# Mutating an antibody Fv against a Paenibacillus recombinase

The surface this antibody covers combines helices, strands and loops, mixing charged side chains with hydrophobic patches and exposed backbone. It belongs to a recombinase family protein from Paenibacillus, shown here as what may be a single domain.

Target: MSDKEAVIYCRVGREEQLMDKEAIIYCRTATTEQDINAQLELCKKHANEQGYTIENVFWDHGVSTNADRPKFDDLRKFMDGNPNGTLIVSSYDRLHRDSISMYNFIQFAKGANYNVVSASNNDSSLKELELICGIDKMVKEQEASE

Starting antibody: VH: QVQLQESGPGLVKPSETLSLTCTVSGFLVGKRGWHWVRQAPGKGLEWLGVIYSIGFTDYNTPFTSRLTISVDTSKNQFSLKLSSVTAADTAVYYCARGLGRSDNHWGQGTLVTVSS VL: EIVLTQSPDFQSVTPKEKVTITCRASQSIHKVLHWYQQKPDQSPKLLIKHAKILMSGIPSRFSGSGSGTDFTLTINSLEAEDAATYYCQQNLGGLATFGQGTKLEIK

Here is the predicted structure of the unmutated complex.
């Protein structure tokens, strides 16, 4: 039994209600319906393994440009109105590929008190990603002012 | 302790704008999302929309052209305006926070009648 | 666009009986479904969130189950105070809808 499961088990027995461990999921594909279902199942599997209940799911189908992501906009609204949560993605590049945008999203998530988690073993930690994106943002801003 | 209280005219003429205010006490309106829900006499609950602390709104599809939800942080209030009303808009109007969440709270509701 | 259809619309029940109310979604909403109780002349009260998580202060005779499109609210031993209208509500993707309601009356 994992440490997380053991802690949750003990608290439930004393408080007469379940301790909430809730997550929201965001998925995005530029291509086929098959790809978005695979992302969703990966996120659900990760949530289940970590003991999360899925509070909500947001997804954008076939978004080949970043000009219009209506469900990502809805995600940000939801996080703002429903703080203190966890966001699960299949990989961090589902949120943003651009370093400046990703850095800004990480700061937004901090403001809403969200933990942002990738289900991919290939992604760096969020702290490492924040550092890399923050450095890239500073370099680009310095270049623009020169 | 959080409390929500709806206020506004109980009677509105057809084609005019229905305007309601929800006063929030015990919590800052500039945080969380704030909802309007209505219930026609003898009918079920109908979600109208939500305003978020960053000023964005979402409206239920039938209301997107007629509904405006706004927030006034200086008065700790949020408001609803529904334009071009008809008798079908007669309902008890509720303000609420936290639909589907542990911080769920509702106002007492206020009846608005649309009648000529 | 997501429609919630409750069943039955109305039920007259005897105290201490088990009562089952269903909610069917027009498309999968995973577990993004909540149950409310509304007594006459009162505001709705959240009973169950995320299909099965009982809210603090709600009697243990209430329970919820389901996932995807089919959801159930169960009252295991009905009490007179449970006479009310019950609503399911979903907010998948941030936009909310309510079911049409199920009215329970006590015989």
């Amino acid at each position: 039994m994992s440490d997380k499961e053991a802690v949750i088990y003990c608290r439930v027995g004393r408080e007469e209600q379940l301790m909430d461990k809730e997550a929201i999921i965001y998925c995005r594909t530029a291509t086929t319906e098959q790809d978005i279902n695979a992302q969703l199942e990966l996120c659900k599997k990760h949530a289940n393994e970590q003991g999360y209940t899925i509070e909500n799911v947001f997804w954008d189908h076939g978004v080949s440009t970043n000009a219009d992501r209506p469900k990502f906009d809805d995600l940000r609204k939801f996080m703002d109105g429903n703080p203190n949560g966890t966001l699960i993605v299949s990989s961090y590049d589902r949120l943003h590929r651009d370093s400046i945008s990703m850095y800004n999203f990480i700061q937004f998530a901090k403001g809403a008190n969200y933990n942002v988690v990738s289900a991919s073993n290939n992604d760096s930690s969020l702290k490492e990603l924040e550092l890399i994106c923050g450095i890239d943002k500073m370099v680009k801003e310095q270049e623009a002012s020169e | 302790q959080v409390q929500l209280q709806e206020s506004g005219p109980g009677l509105v003429k057809p084609s005019e704008t229905l305007s309601l205010t929800c006063t929030v006490s015990g919590f800052l309106v500039g945080k969380r999302g704030w909802h309007w829900v209505r219930q026609a006499p003898g009918k079920g609950l109908e979600w109208l929309g939500v305003i978020y602390s960053i000023g964005f709104t979402d409206y239920n599809t039938p209301f997107t052209s007629r509904l405006t939800i706004s927030v006034d942080t200086s008065k700790n209030q949020f408001s609803l305006k529904l334009s071009s009303v008809t008798a079908a808009d007669t309902a008890v109007y509720y303000c609420a926070r936290g639909l589907g969440r542990s911080d769920n709270h509702w106002g007492q509701g206020t009846l608005v009648t649309v009648s000529s | 666009e997501i429609v919630l259809t409750q069943s039955p619309d109305f039920q007259s029940v005897t105290p201490k009986e088990k009562v089952t109310i269903t909610c069917r979604a027009s498309q999968s909403i995973h577990k993004v479904l909540h149950w409310y109780q509304q007594k006459p002349d009162q505001s709705p009260k959240l009973l169950i969130k995320h299909a099965k998580i009982l809210m603090s202060g709600i009697p243990s005779r209430f329970s919820g189950s389901g996932s995807g499109t089919d959801f159930t609210l169960t009252i295991n031993s009905l009490e007179a105070e449970d006479a009310a209208t019950y609503y399911c509500q979903q907010n998948l993707g941030g936009l909310a809808t309510f079911g049409q309601g199920t009215k329970l009356e006590i015989k």

All structures and outcomes here are computed predictions, and none has been confirmed by experiment. Numbering runs sequentially along each chain, with H: marking the heavy chain, L: the light chain and no prefix the target. Each mutant is built on and compared with the current lead, initially the starting antibody, and its mutations carry forward only if it ranks higher.

## H:I54N and L:G93V

H:Ile54 in CDR-H2 has no steady target contact, while the backbone of L:Gly93 in CDR-L3 hydrogen-bonds to Asn56 and Val57. What do asparagine and valine do here?

Result: The mutant ranks far lower. It cannot be placed reliably on the target, and either mutation could be responsible.

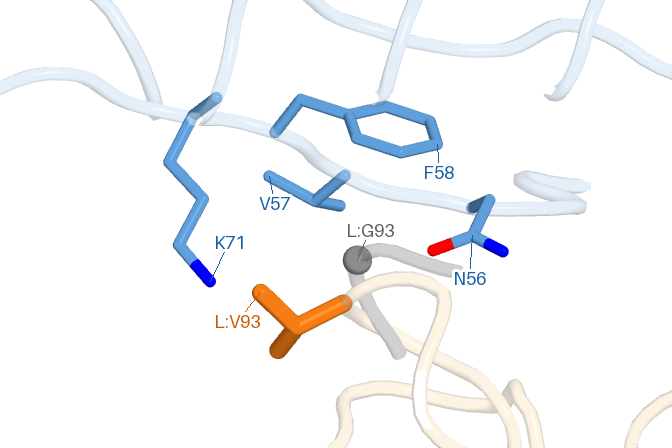
L:G93V overlaid on the lead's pose near Asn56 and Val57, with the old side chain gray, the new orange and target residues blue. Only one of the repeated predictions is pictured each time, with dashes for its possible hydrogen bonds; a bond that most other predictions lack is treated as absent in the text.

## H:R32Y and H:Y52W

H:Arg32 in CDR-H1 rests against Pro83, and H:Tyr52 in CDR-H2 against Lys77 and Gly81. How do tyrosine and tryptophan compare?

Result: The pair ranks higher and becomes the current lead. H:Tyr32 keeps the Pro83 contact, while H:Trp52 adds Phe78 to Lys77 and Gly81. Aromatic rings often stack well on proline, but this mutant cannot separate the two effects.

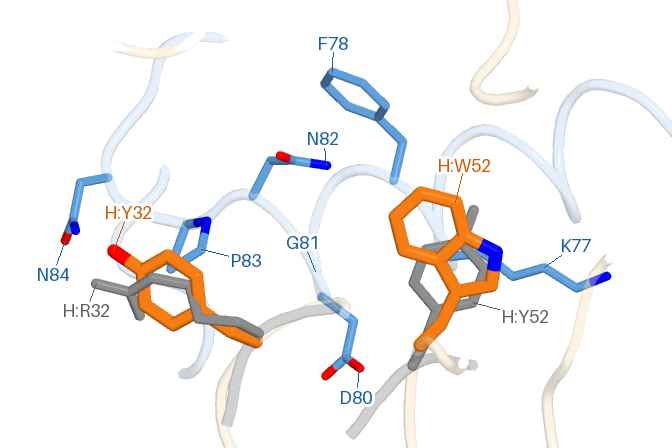
H:R32Y and H:Y52W with Lys77, Phe78, Gly81 and Pro83.

## H:G33L

H:Gly33 in CDR-H1 hydrogen-bonds to Gly81, backbone to backbone. What if it becomes leucine?

Result: This is expected to hurt greatly, and no dependable complex emerges. The closely approaching backbones probably leave little room for a side chain.

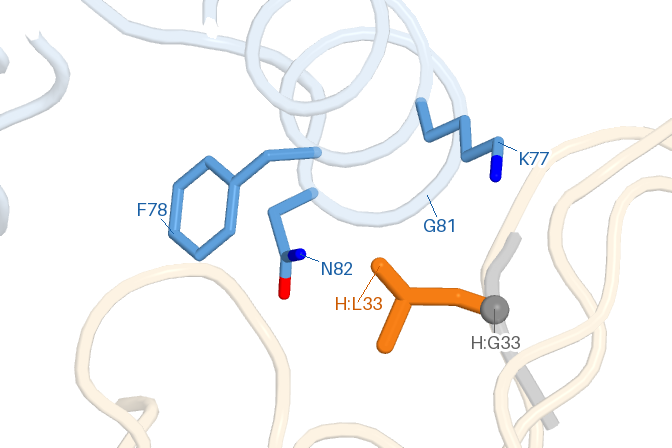
H:G33L overlaid on the lead's pose near Gly81 and Asn82.

## H:R101Y

H:Arg101 in CDR-H3 forms a salt bridge with Glu55, lies against Asn82 and hydrogen-bonds to the Pro83 backbone. How does tyrosine fare?

Result: It ranks far lower, with the antibody's placement uncertain. A neutral ring cannot form the salt bridge, which may explain part of the drop.

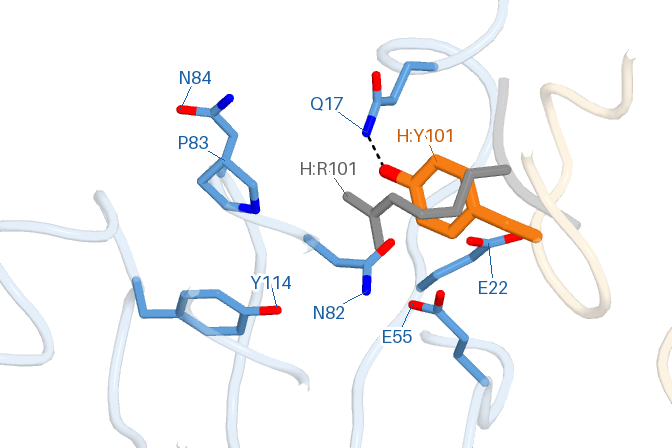
H:R101Y with Glu55, Asn82 and Pro83.

## H:K31R

H:Lys31 in CDR-H1 only grazes Asp80 and Pro83. What does arginine change?

Result: The mutant ranks lower. H:Arg31 brushes the same residues plus Gly81, so the contacts do not explain why.

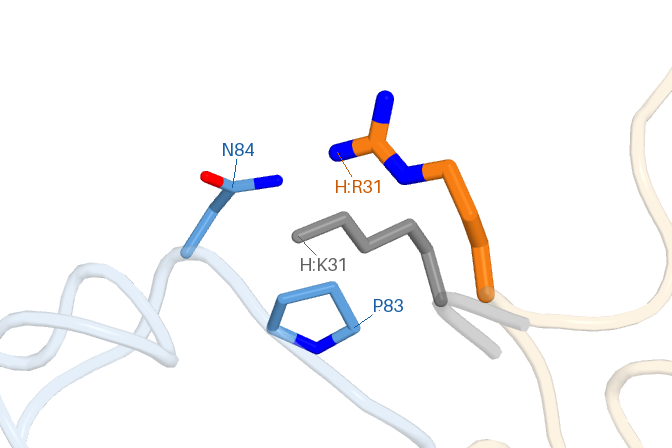
H:K31R beside Pro83 and Asn84.

## L:V32K and L:G93M

L:Val32 in CDR-L1 sits against Asn56, which also hydrogen-bonds to the L:Gly93 backbone. What happens with lysine and methionine?

Result: The ranking falls sharply, and the binding mode is unresolved. Lysine may put a charge where compact packing is preferred, though methionine could also contribute.

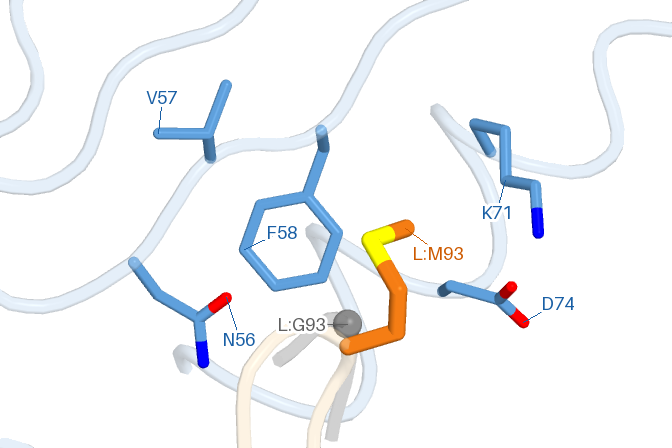
L:G93M overlaid on the lead's pose near Asn56, Phe58 and Lys71.

## L:N91Q and L:G93T

In CDR-L3, L:Asn91 and L:Gly93 both hydrogen-bond to Asn56 through their backbones. How do glutamine and threonine perform?

Result: Together they rank far lower, without a trustworthy arrangement on the target. Either might disturb the loop shape that presents those backbone groups.

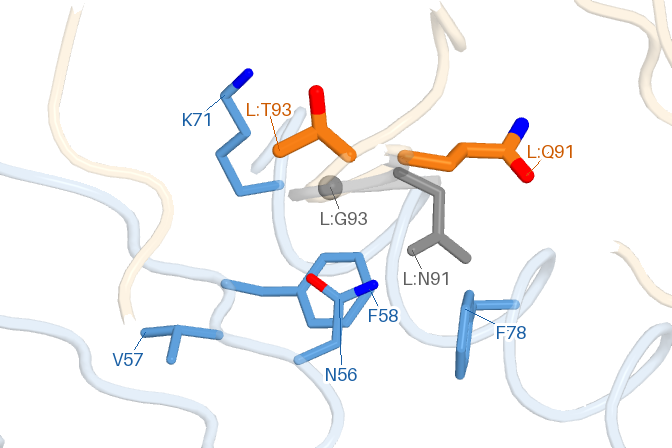
L:N91Q and L:G93T overlaid on the lead's pose near Asn56, Val57 and Phe58.

## H:W52Q

H:Trp52 covers Lys77, Phe78 and Gly81 on a target helix. What if glutamine takes its place?

Result: The change is expected to hurt badly, and the complex is poorly defined. This helix face likely prefers a broad ring to a flexible polar side chain.

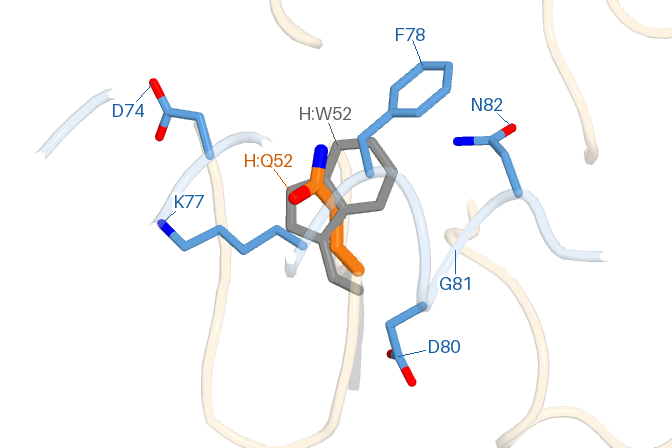
H:W52Q overlaid on the lead's pose near Lys77, Phe78 and Gly81.

## H:G33T and H:R101K

H:Gly33 bonds to the Gly81 backbone, and H:Arg101 engages Glu55, Asn82 and Pro83. Where do threonine and lysine leave the design?

Result: It ranks far lower, with no reliable placement. Threonine may crowd the backbone contact, while lysine keeps the charge but lacks arginine's branched hydrogen-bonding group. Neither effect is isolated.

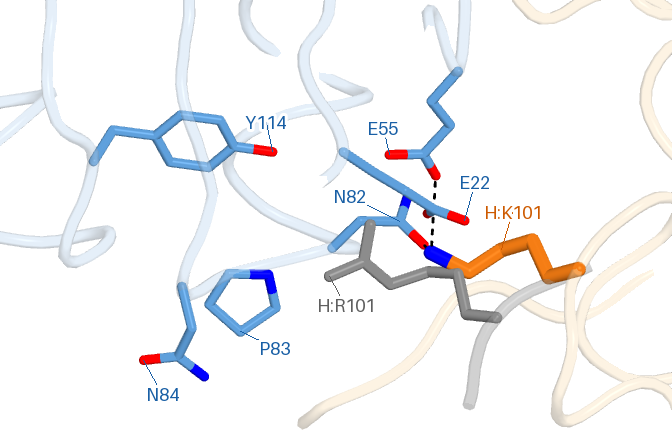
H:R101K with Glu55, Asn82 and Pro83.

## H:R101H and L:L92E

H:Arg101 pairs with Glu55, while L:Leu92 in CDR-L3 leans on Val57. What follows from histidine and glutamate?

Result: This mutant ranks far below the lead, and its contacts are uncertain. Losing the salt bridge or placing a charge beside hydrophobic Val57 could each be costly.

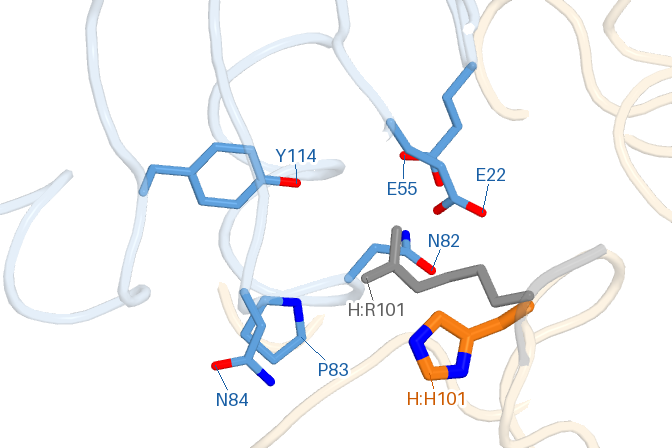
H:R101H overlaid on the lead's pose near Glu55 and Asn82.

## H:W52Y

H:Trp52 touches Lys77, Phe78 and Gly81. What does returning to tyrosine do?

Result: It ranks higher and becomes the current lead. H:Tyr52 gives up Phe78 but keeps Lys77 and Gly81, and H:Arg101 gains a hydrogen bond to the Asn82 backbone. The smaller ring may let the neighboring loops settle better. Only H:R32Y now differs from the start, so the earlier gain can be credited to it.

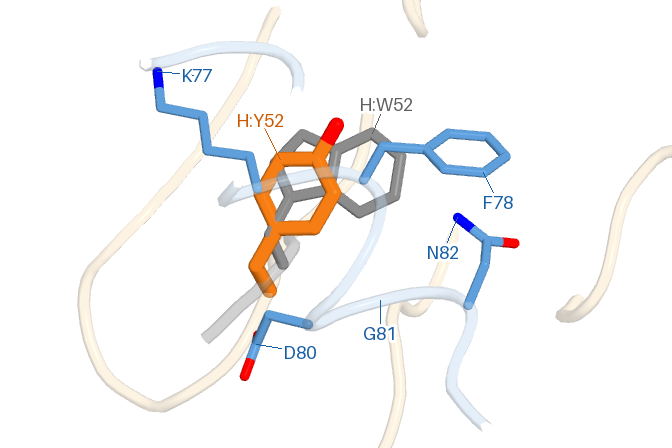
H:W52Y with Lys77, Phe78 and Gly81.

## H:R101T

H:Arg101 now links Glu55 with the backbones of Asn82 and Pro83. How does threonine compare?

Result: Threonine is expected to hurt severely, leaving the docking in doubt. It is uncharged and probably too short to span those partners.

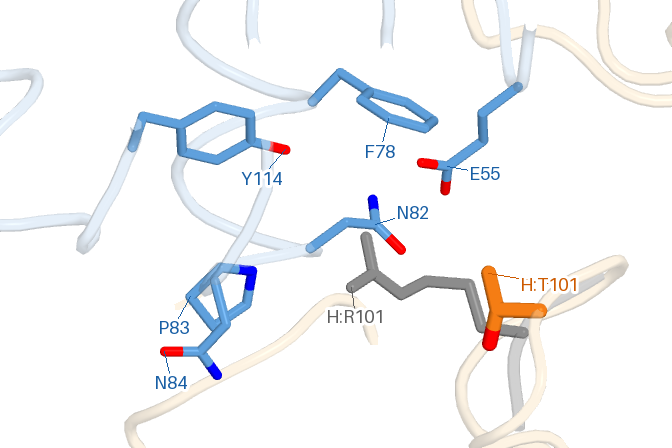
H:R101T with Glu55, Asn82 and Pro83.

## H:D58N and L:H30Q

H:Asp58 in CDR-H2 forms a salt bridge with Lys77 near the like-charged Asp74. L:His30 in CDR-L1 hydrogen-bonds to Lys44 and touches Val57. What do asparagine and glutamine bring?

Result: The pair ranks far lower. The antibody shifts, H:Asn58 only skims Asp74 and Lys77, and L:Gln30 keeps Lys44 but loses Val57. H:Arg101 also loses its Asn82 backbone bond. The salt bridge may outweigh the nearby repulsion, although either mutation could drive the drop.

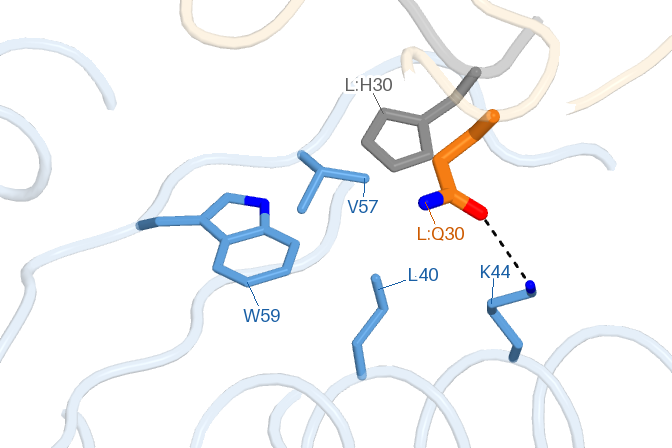
L:H30Q with Leu40, Lys44, Val57 and Trp59.

## H:R101L and L:H30D

H:Arg101 meets Glu55, Asn82 and Pro83, and L:His30 meets Lys44 and Val57. How do leucine and aspartate fare?

Result: They rank far lower and yield no credible complex. Leucine cannot reproduce arginine's polar bonds, a plausible cause, but aspartate's share is unknown.

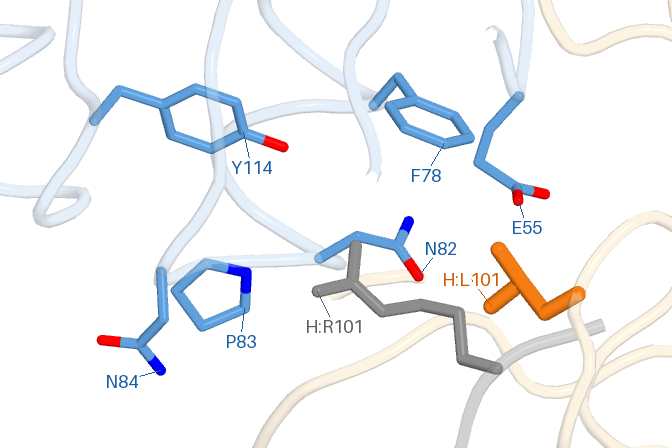
H:R101L with Glu55, Asn82 and Pro83.

## H:R101H

H:Arg101 bridges Glu55 and the Asn82–Pro83 backbone. What does histidine do on its own?

Result: It ranks far lower, with placement again unclear. Being shorter and mostly neutral, histidine probably cannot maintain that network.

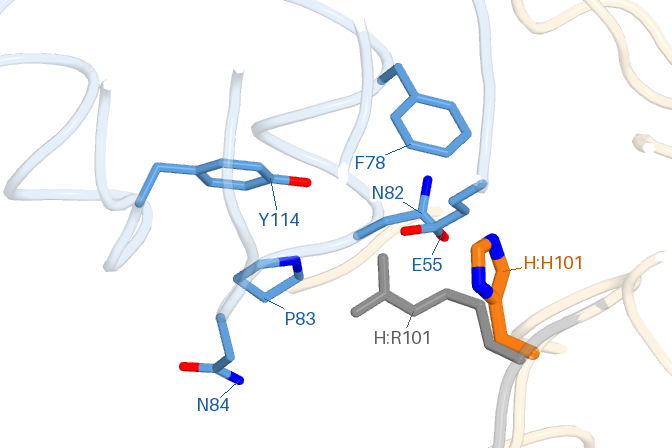
H:R101H with Glu55, Asn82 and Pro83.

## L:H30F and L:G93F

L:His30 contacts Lys44 and Val57, and the L:Gly93 backbone bonds to Asn56. What if both become phenylalanine?

Result: The mutant ranks higher and becomes the current lead. L:Phe30 trades its hydrogen bond for packing against Leu40, Lys44, Val57 and Trp59. L:Phe93 keeps the Asn56 bond and adds Val57, Phe58, Trp59 and Lys71. Elsewhere, H:Asp58 no longer sits close to Asp74. The rings likely bury a shared hydrophobic patch, though neither is tested alone. Position L:93 can evidently accommodate a large side chain.

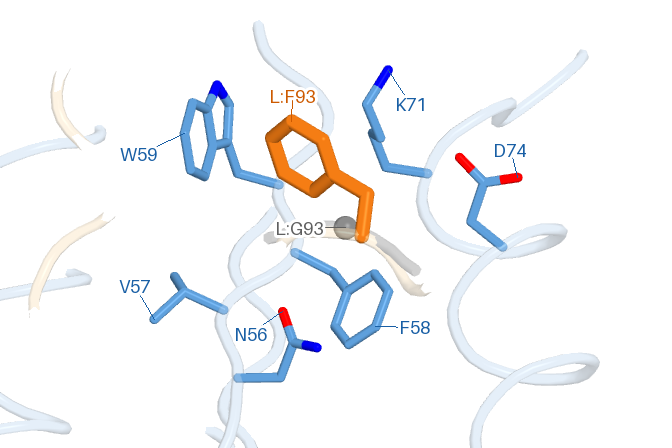
L:G93F with Asn56, Val57, Phe58, Trp59 and Lys71.

## H:R32Y, L:H30F and L:G93F together

The best design overall carries these three mutations. It ranks far higher than the start, and its interface is predicted with confidence.

Final antibody: VH: QVQLQESGPGLVKPSETLSLTCTVSGFLVGKYGWHWVRQAPGKGLEWLGVIYSIGFTDYNTPFTSRLTISVDTSKNQFSLKLSSVTAADTAVYYCARGLGRSDNHWGQGTLVTVSS VL: EIVLTQSPDFQSVTPKEKVTITCRASQSIFKVLHWYQQKPDQSPKLLIKHAKILMSGIPSRFSGSGSGTDFTLTINSLEAEDAATYYCQQNLFGLATFGQGTKLEIK

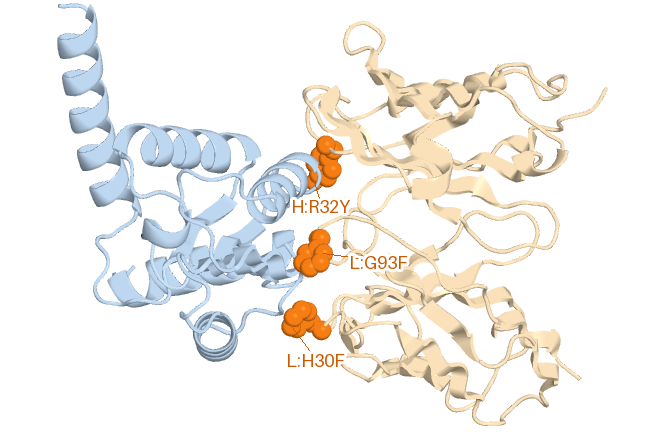
The final complex, with the target pale blue, the antibody pale orange and side chains that differ from the start as orange spheres.

## What does this target want from a binder?

In the heavy chain, the predictions favor arginine at H:101, reaching both Glu55 and the Asn82–Pro83 backbone. They also favor tyrosine at H:32 against Pro83, glycine at H:33 beside Gly81, and a ring at H:52, with tyrosine ahead of tryptophan. The salt bridge from H:Asp58 to Lys77 appears worth keeping.

In the light chain, they favor phenylalanines at L:30 and L:93 together, covering Val57 and Trp59 while the CDR-L3 backbone bonds to Asn56. The salt bridges from L:Lys49 to Asp20 and Glu22 persist, but their contribution is untested.

Replacing H:Arg101, adding bulk at H:33, or using glutamine at H:52 or arginine at H:31 is expected to hurt. New charges at L:30, L:32 and L:92, and valine, methionine or threonine at L:93, occur only in lower-ranking pairs, so the case for avoiding them is less certain.